The target is the probable chemoreceptor glutamine deamidase CheD from Natrialbaceae.

Target sequence: MAEPTPIQVGISEYDFSTDGRPLVTNGVGSCVVVVLVDDKASVSGMLHFMLPESRQTGNRDHDAKFADTGIEEMIAAFEAHGGRLTRAWAKLAGGASMFDFDGFDVPIGEQNVEAARDILAAQDVPLRATDVGGNEGRQVTFEPSSGDLLVKTADGGVRRL

Starting minibinder: DEREEIEEFKENMLTDQVYELLYDHDIDLDVDIIIEYDPDDGVFSINDDDDIFEAKSLEEAAKKVYEFFKERRNQ

Here is the predicted structure of the unmutated complex.
Amino acid sequence: MAEPTPIQVGISEYDFSTDGRPLVTNGVGSCVVVVLVDDKASVSGMLHFMLPESRQTGNRDHDAKFADTGIEEMIAAFEAHGGRLTRAWAKLAGGASMFDFDGFDVPIGEQNVEAARDILAAQDVPLRATDVGGNEGRQVTFEPSSGDLLVKTADGGVRRL
Amino acid sequence: DEREEIEEFKENMLTDQVYELLYDHDIDLDVDIIIEYDPDDGVFSINDDDDIFEAKSLEEAAKKVYEFFKERRNQ
């Protein structure tokens, strides 16, 4: 059988697979990818967020740019697709530090990872695997059929978690 | 297609860097910046209303973006 076309998830977006199609997102630098899965309901979500906290930038309910608003929106949509958060698990990838141009107090990639960890922990969602940090961009694919997260780095390396 | 994948990867990497810089410097995130990568020429272009600057590598592009926004913050 021909492979089904992956669902493309853009930067500052989220989407869901309910039919076994893989989800893929590209160009993950200091951004973080969150995968949220309910195996029993066959609902898999992927979010590609850029920044840790929405701050006082205006209350934009559909802004998946930030960890706090983006994960909240993804969870609501996950439940709208029939996922139950009490059965869910997550995986993370991303949070690289690509360049140092003025000595950030705490690199944004690290802040993004910690924001995602804190939010998922507050929701009692277990984090099964991570591929975070480092200094390379990533392409991330989630396969609902296996539950595996595939991470390709710029050097051609491939990790499966 | 492979060409579109490379284009998107490069554009997203630079977009990520731009927003990181804006965030770190407390600059308004509601900016009208268009980021494009031409895989045929190997050139990034960053457009705002008044200016276009180009770079031939991600690192060069990131440095130009950083210096551009750093200068605006100081003004």
């Amino acid at each position: 059988m021909a492979e089904p076309t992956p669902i493309q998830v853009g930067i500052s977006e989220y989407d869901f697979s309910t039919d076994g199609r893989p989800l893929v997102t590209n160009g993950v630098g200091s951004c973080v990818v969150v995968v949220l899965v309910d195996d029993k309901a066959s609902v898999s979500g992927m979010l590609h967020f850029m920044l840790p906290e929405s701050r006082q930038t205006g209350n934009r309910d559909h802004d998946a740019k930030f960890a706090d608003t983006g994960i909240e929106e993804m969870i609501a949509a996950f439940e709208a697709h029939g996922g139950r958060l009490t059965r869910a698990w997550a995986k993370l990838a991303g949070g690289a530090s690509m360049f140092d141009f003025d000595g950030f107090d705490v690199p944004i990639g690290e802040q993004n990872v910690e924001a995602a960890r804190d939010i998922l922990a507050a929701q009692d969602v277990p984090l099964r695997a991570t591929d975070v940090g480092g200094n390379e961009g990533r392409q991330v694919t989630f396969e609902p059929s296996s539950g595996d997260l595939l991470v390709k780095t710029a050097d051609g390396g491939v990790r499966r978690l | 297609d492979e060409r579109e994948e490379i284009e998107e990867f490069k554009e997203n990497m630079l977009t990520d860097q731009v927003y990181e810089l804006l965030y770190d410097h407390d600059i308004d995130l509601d900016v009208d910046i268009i980021i494009e990568y031409d895989p045929d020429d190997g050139v990034f272009s960053i457009n705002d209303d008044d200016d276009i600057f180009e770079a031939k590598s991600l690192e060069e592009a990131a440095k130009k973006v950083y210096e551009f926004f750093k200068e605006r913050r100081n003004q």

All structures and binding changes here come from a model's predictions for each variant, and none is measured.

We begin with M13F+Y23G, in the binder's first helix. Met13 lies against the target's Gly27, Gly29, Met98 and Gly137, while Tyr23 covers target Leu51, Pro52 and Ile108 and hydrogen-bonds to Arg55. Computed binding drops sharply, and the model cannot place the binder reliably. Glycine removes the ring and favors helices poorly, while phenylalanine may crowd the target's backbone. Either could be responsible.

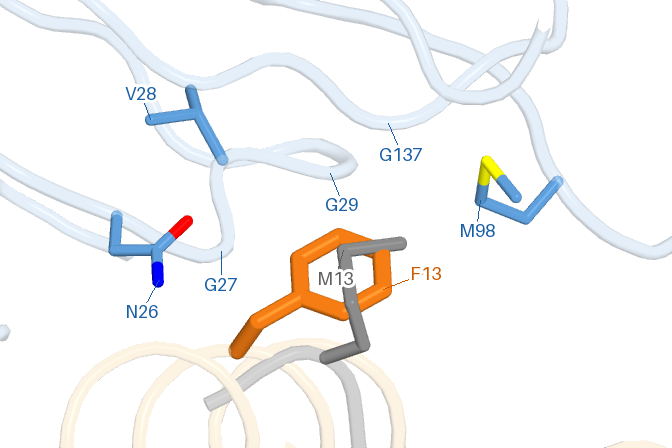
M13F, laid onto the earlier design's pose near target Gly27, Gly29 and Met98, with the old side chain gray, the new one orange and target residues blue. Throughout, dashed lines are the polar contacts of just the one model drawn; the text goes by what most predictions agree on, which may be fewer bonds.

In E5I+D30E, binder Glu5 starts out hydrogen-bonded to the target's Gln139 and, through its own backbone, to Asn26. Loop residue Asp30 grazes target Arg60. Computed binding holds level, so the starting sequence remains the working design. Ile5 keeps only the backbone bond, and Glu30 brushes target Asn59. The link to Gln139 appears dispensable.

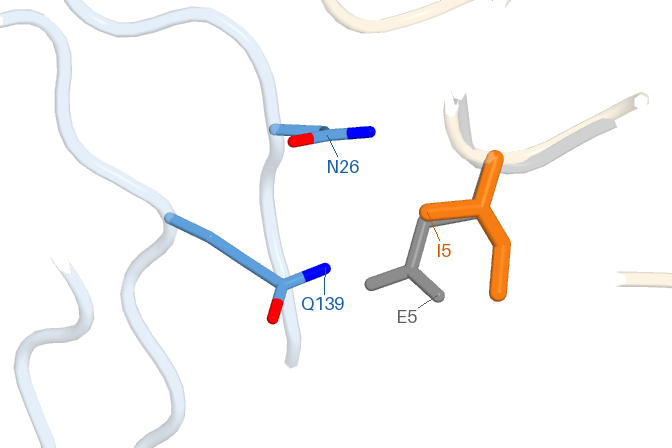
E5I beside target Asn26 and Gln139.

F9H+D30Y changes the same loop position along with binder Phe9, which rests on the target's Asn26, Gly27, Gly137 and Arg138. The pair is expected to hurt. His9 hydrogen-bonds to the backbone of Gly27 but leaves the rest of that patch, and Tyr30 meets target Asn59 and Arg60. Glycines leave backbone exposed for a broad ring to lie on, and the smaller, polar histidine probably covers it less well.

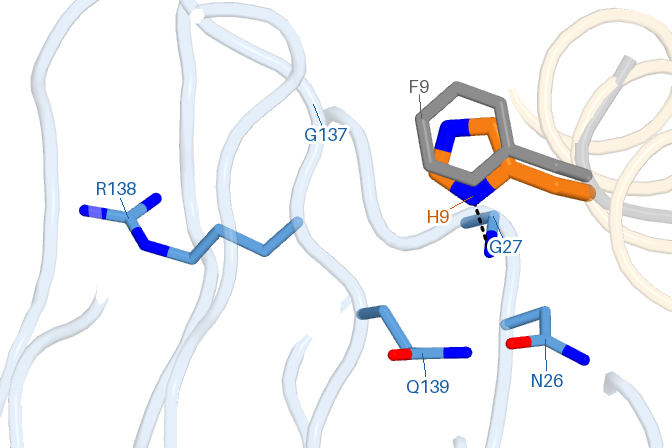
F9H with target Asn26, Gly27, Gly137 and Arg138.

Y23W+K63G replaces the binder tyrosine over target Leu51, Pro52 and Ile108, plus a second-helix lysine that just reaches target Phe101. By the model, this variant is less likely to bind. Its placement is too uncertain to read contacts from. Tryptophan may be oversized for the tyrosine's site, or glycine may loosen the second helix.

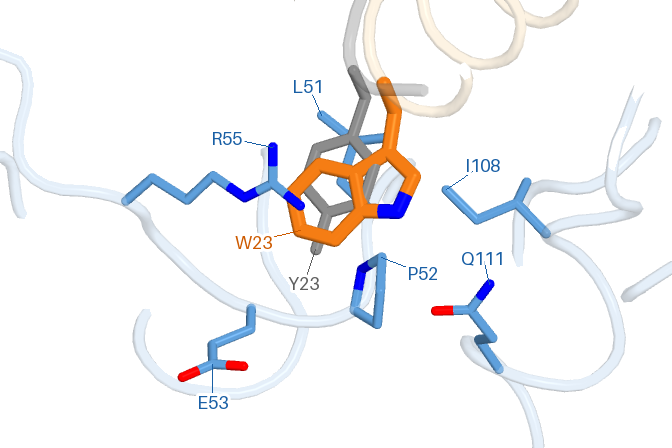
Y23W among target Leu51, Pro52, Arg55 and Ile108.

D16E+E20A alters neighboring turns of the first helix. Binder Asp16 hydrogen-bonds to the backbone of the target's Gly29, Ser30 and Cys31, and Glu20 bonds to Ser30 while lying against Phe104 and Ile108. Computed binding goes up, and this becomes the working design. Glu16 keeps the bonds to Gly29 and Ser30 and reaches target Met50, while Ala20 stays against Ile108. Binder Leu21 now meets target Phe104, and Tyr23 bonds to the backbone of target Glu53. Removing a charge from greasy surroundings plausibly helps, though the longer reach at 16 may contribute too.

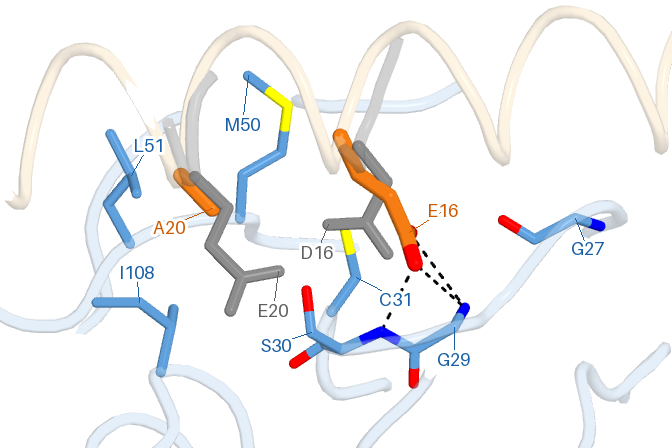
D16E and E20A with target Gly29, Ser30, Cys31, Met50 and Ile108.

L21R+E59P involves the target's phenylalanine-rich loop, where binder Leu21 touches Phe104 and Glu59 touches Phe99. The swaps are predicted to destabilize the complex. Arg21 lies along target Asp100 and Phe101 instead, and Pro59 only skims Phe101. Likely costs are the lost hydrophobic contact and a proline that disrupts backbone hydrogen bonding in the second helix.

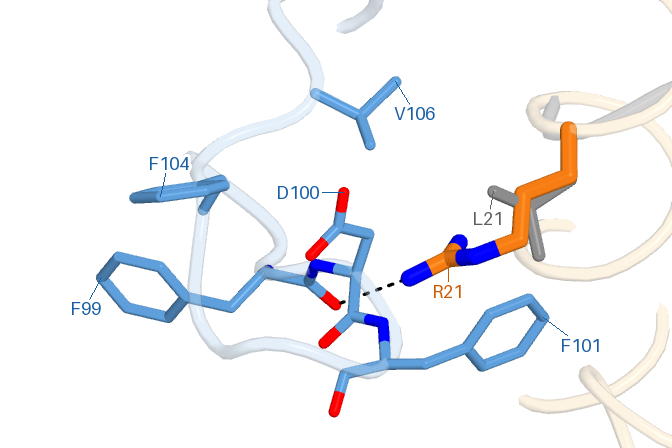
L21R near target Asp100, Phe101 and Phe104.

H25N+E59F again swaps the binder glutamate beside target Phe99, together with His25, which lightly touches target Gly103. The expected effect is negligible, and neither swap is kept. Phe59 contacts both Phe99 and Phe101 of the target, while Asn25 has no lasting partner. An added aromatic contact need not improve a prediction.

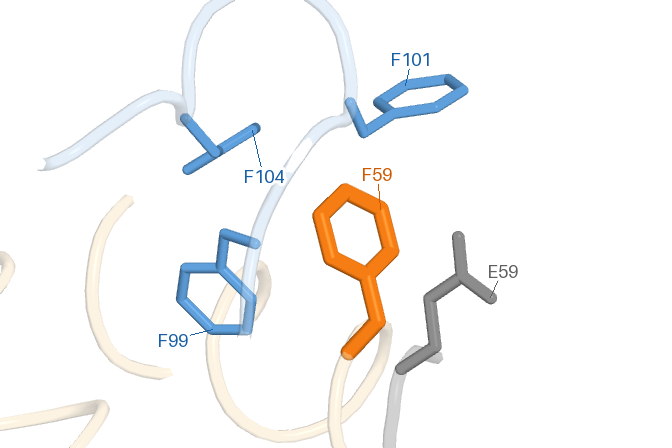
E59F with target Phe99, Phe101 and Phe104.

Next is E16R+L29H. Binder Glu16 accepts hydrogen bonds from the backbone of target Gly29 and Ser30, and loop residue Leu29 sits against target Leu51 and Phe66. The variant is far less likely to bind, by the model, which finds no dependable arrangement for it. Arginine is bulky and its side chain cannot accept those bonds, while histidine brings polarity to a hydrophobic contact. Both are plausible causes.

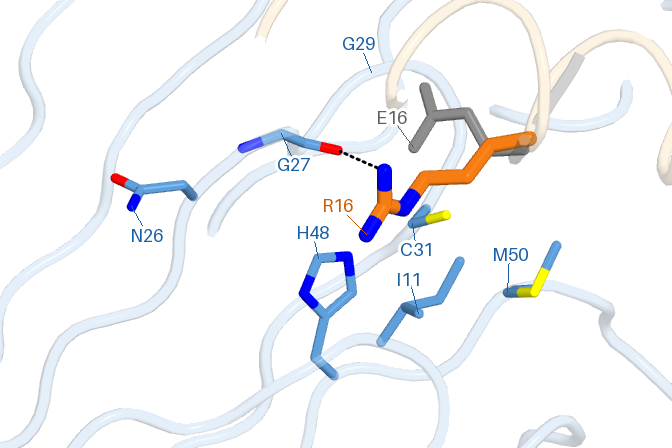
E16R near target Gly29, Cys31, His48 and Met50.

E8K+F9K puts lysines in place of binder Glu8, which leans on target Asn26, and Phe9, which spans the patch from Asn26 to Arg138. Computed binding goes down. Lys8 has no stable contact, and Lys9 merely brushes target Asn26, Gly27 and Ala154. As with histidine, losing the phenyl ring is a likely cost, and a positive charge may be unwelcome near the target's Arg138.

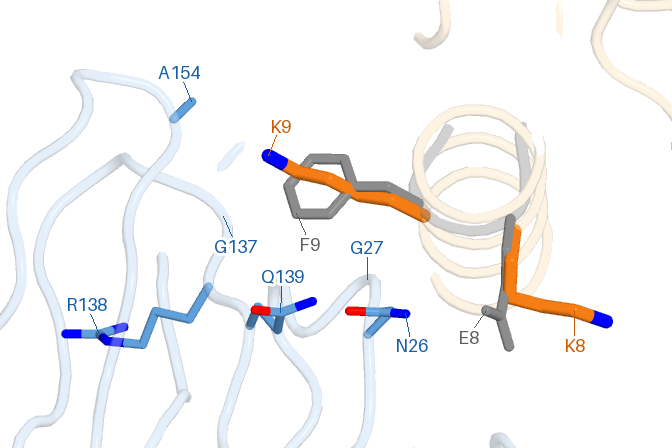
F9K and E8K with target Asn26, Gly27, Arg138 and Ala154.

In N12S+A62Q, binder Asn12 initially touches the target's Ile11 and Gly27 and hydrogen-bonds to the backbone of Asn26, while Ala62 sits against Phe99. These swaps are expected to hurt. Ser12 bonds to Gly27 instead and loses Ile11, and Gln62 contacts target Phe101 in place of Phe99. Binder Leu58 also loses Phe99. Serine may be too short, or glutamine may nudge the second helix away.

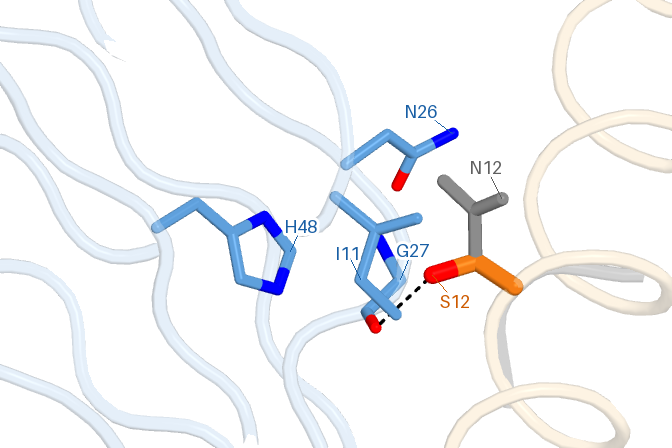
N12S beside target Ile11, Asn26 and Gly27.

E16I+K63R exchanges the binder glutamate bonded to target Gly29 and Ser30, and the lysine now resting on target Phe101. The model predicts strong destabilization of the complex and gives no trustworthy binding geometry. Lysine to arginine is conservative, so suspicion falls on isoleucine, which would press a branched, nonpolar group against polar backbone.

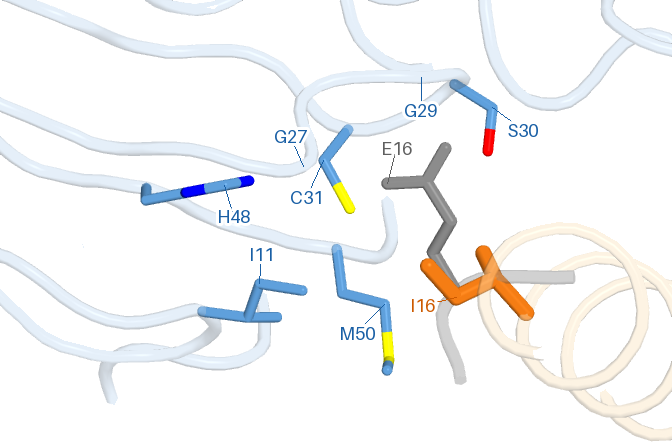
E16I with target Gly29, Ser30, Cys31 and Met50.

E8Q+A20S makes modest changes to binder Glu8, beside target Asn26, and Ala20, beside target Ile108. Computed binding is essentially unchanged, and the working design stays as it is. Gln8 touches Asn26 only faintly. Ser20 keeps Ile108 and adds a hydrogen bond to target Ser30, which suggests that either small side chain fits here.

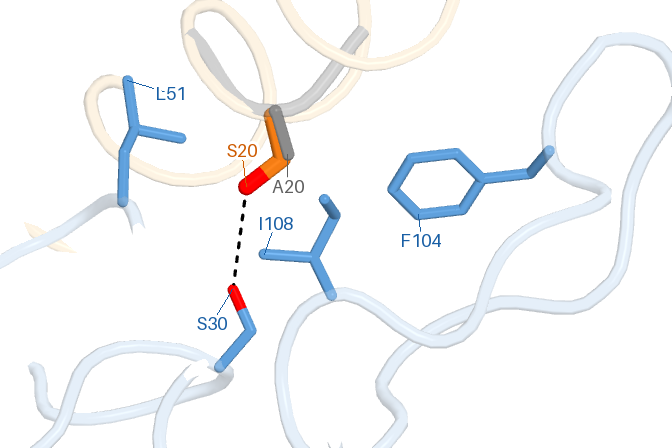
A20S near target Ser30 and Ile108.

E8Y+Y19R revisits binder Glu8 at target Asn26 and replaces Tyr19, which lies on target Met50. The pair is expected to hurt badly, and the predicted complex is too uncertain to interpret. Arginine would trade a ring against methionine for a positive charge near the target's Lys65, although tyrosine at 8 could share the blame.

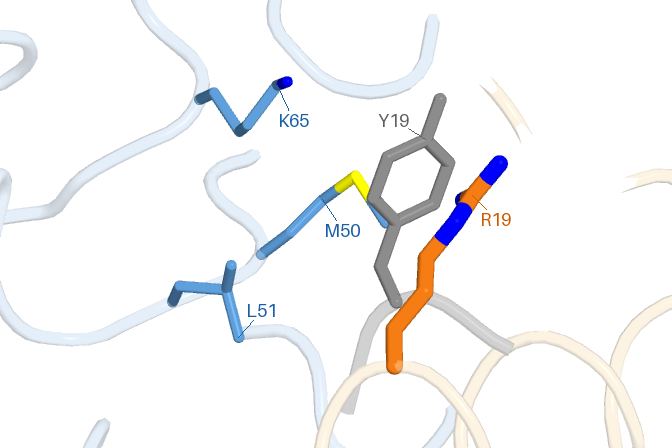
Y19R with target Met50, Leu51 and Lys65.

M13L+Y19F concerns the binder methionine over target Gly27, Gly29, Met98 and Gly137, and the same tyrosine on Met50. This variant is more likely to bind, by the model, and takes over as the working design. Leu13 contacts target Gly27, Val28 and Met98, and Phe19 stays on Met50. Binder Leu21 also gains target Phe101. Leucine may fill its site with less flexibility, and phenylalanine sheds a hydroxyl that had no bonding partner on the target. Their shares cannot be separated.

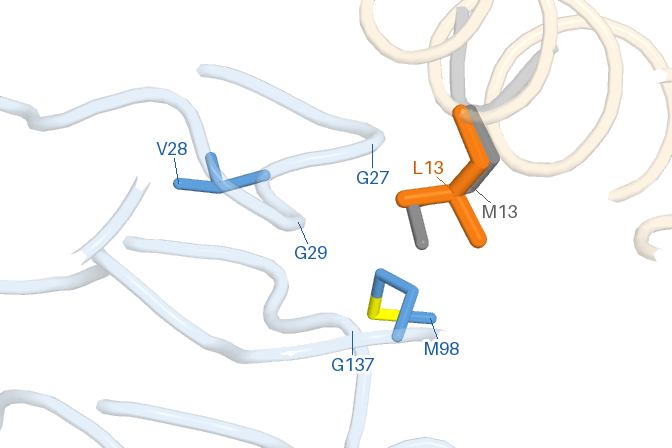
M13L among target Gly27, Val28, Gly29 and Met98.

E16G+D24Q replaces binder Glu16, now hydrogen-bonded to the backbone of target Gly29, Ser30 and Cys31, and Asp24, which lies against target Phe104. The swaps are predicted to stabilize the complex, and both enter the working design. Gly16 makes only glancing contact, Gln24 hydrogen-bonds to the backbone of target Asp105, and binder Glu5 regains its bond to target Gln139. The acid at 16 is therefore not essential in the model. Its bonds may scarcely repay the cost of burying a charge, or the gain may come from Gln24.

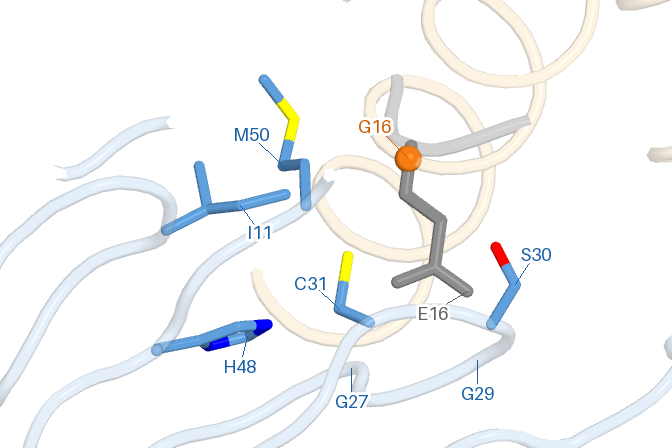
E16G with target Ile11, Ser30, Cys31 and Met50.

F19L+L21I keeps both binder positions hydrophobic. Phe19 currently touches the target's Met50 and Lys65, and Leu21 touches Phe101. Computed binding falls. Leu19 retains Met50 but loses Lys65, while Ile21 leaves Phe101 and just grazes target Phe104. Shape seems to matter, since leucine offers less surface than a ring and isoleucine branches closer to the backbone.

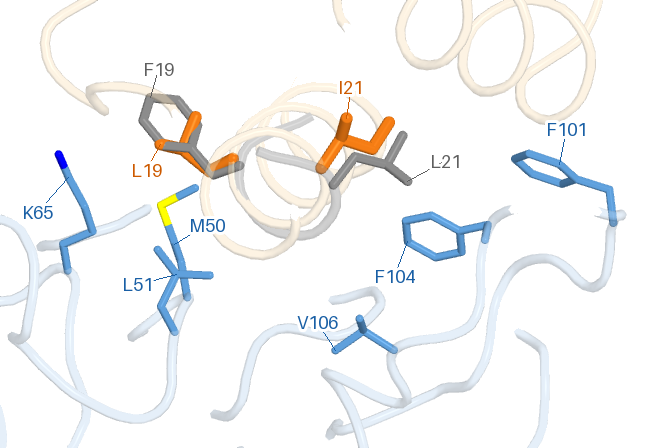
F19L and L21I near target Met50, Lys65, Phe101 and Phe104.

N12R+Q17K replaces two binder amides. Asn12 bonds to the backbone of target Asn26, and Gln17 now bonds to target Ser30 while lying against Met98 and Phe99. The model rates the variant less likely to bind. Arg12 keeps only target Gly27, and Lys17 turns to target Phe101. Neither preserves its hydrogen bond, so these long, charged side chains probably fit less well than the amides.

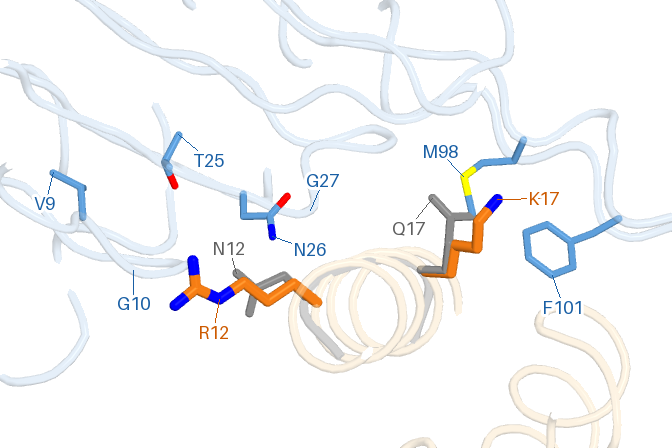
N12R and Q17K with target Asn26, Gly27, Met98 and Phe101.

G16H+A20R enlarges binder Gly16, lightly touching target Ser30, Cys31 and Met50, and Ala20, against target Ile108. Computed binding goes down steeply. His16 sits against those same residues and bonds to the backbone of Met50, and Arg20 keeps Ile108. However, binder Gln17 loses target Ser30 and Met98. The added bulk may displace this neighbor, though the contacts alone hardly explain so large a drop.

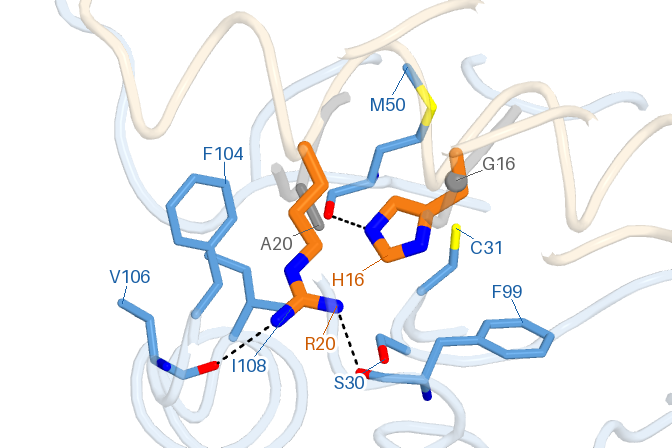
G16H and A20R with target Ser30, Cys31, Met50 and Ile108.

The best design overall is the working design reached with E16G+D24Q. Relative to the start it carries M13L+D16G+Y19F+E20A+D24Q, and it is predicted to bind far better, with a confidently modelled interface.

Final sequence: DEREEIEEFKENLLTGQVFALLYQHDIDLDVDIIIEYDPDDGVFSINDDDDIFEAKSLEEAAKKVYEFFKERRNQ

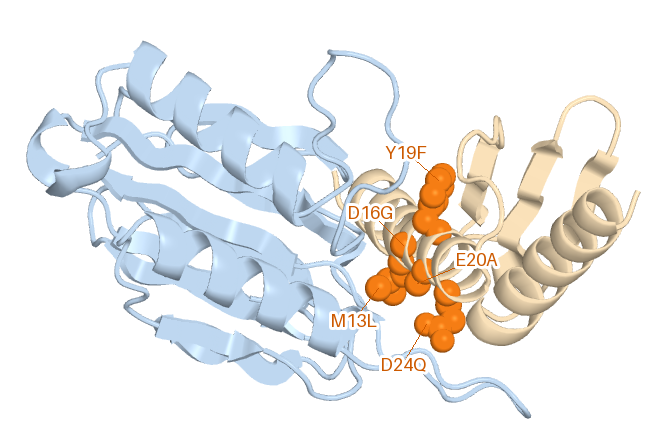
The whole final complex, with the target pale blue, the binder pale orange and side chains that differ from the start as orange spheres.

For this target, the predictions favor a first helix that presents well-fitted hydrophobic groups, bearing in mind that every swap was tested in a pair. Binder position 9 suits phenylalanine over target Gly27 and Gly137, and 13 suits leucine against target Met98. Position 19 favors an aromatic ring on target Met50, 21 favors leucine at target Phe101, and 23 favors tyrosine over target Leu51 and Pro52. Binder Leu29 meets target Leu51 and Phe66, while Leu58 and Ala62 in the second helix cover target Phe99.

Neutral amides supply favored hydrogen bonds, from binder Asn12 to target Asn26, Gln17 to target Ser30, and Gln24 to the backbone of target Asp105. Binder position 16 does well as glycine and also accepts an acid, while 20 suits alanine or serine. Positions 5, 8 and 30 tolerate some change.

The predictions argue against arginine, isoleucine or histidine at binder position 16, against positive charges at 9, 12, 17 and 19 through 21, and against replacing Tyr23 with glycine or tryptophan. Proline or glycine in the second helix also appears only in variants with lower computed binding.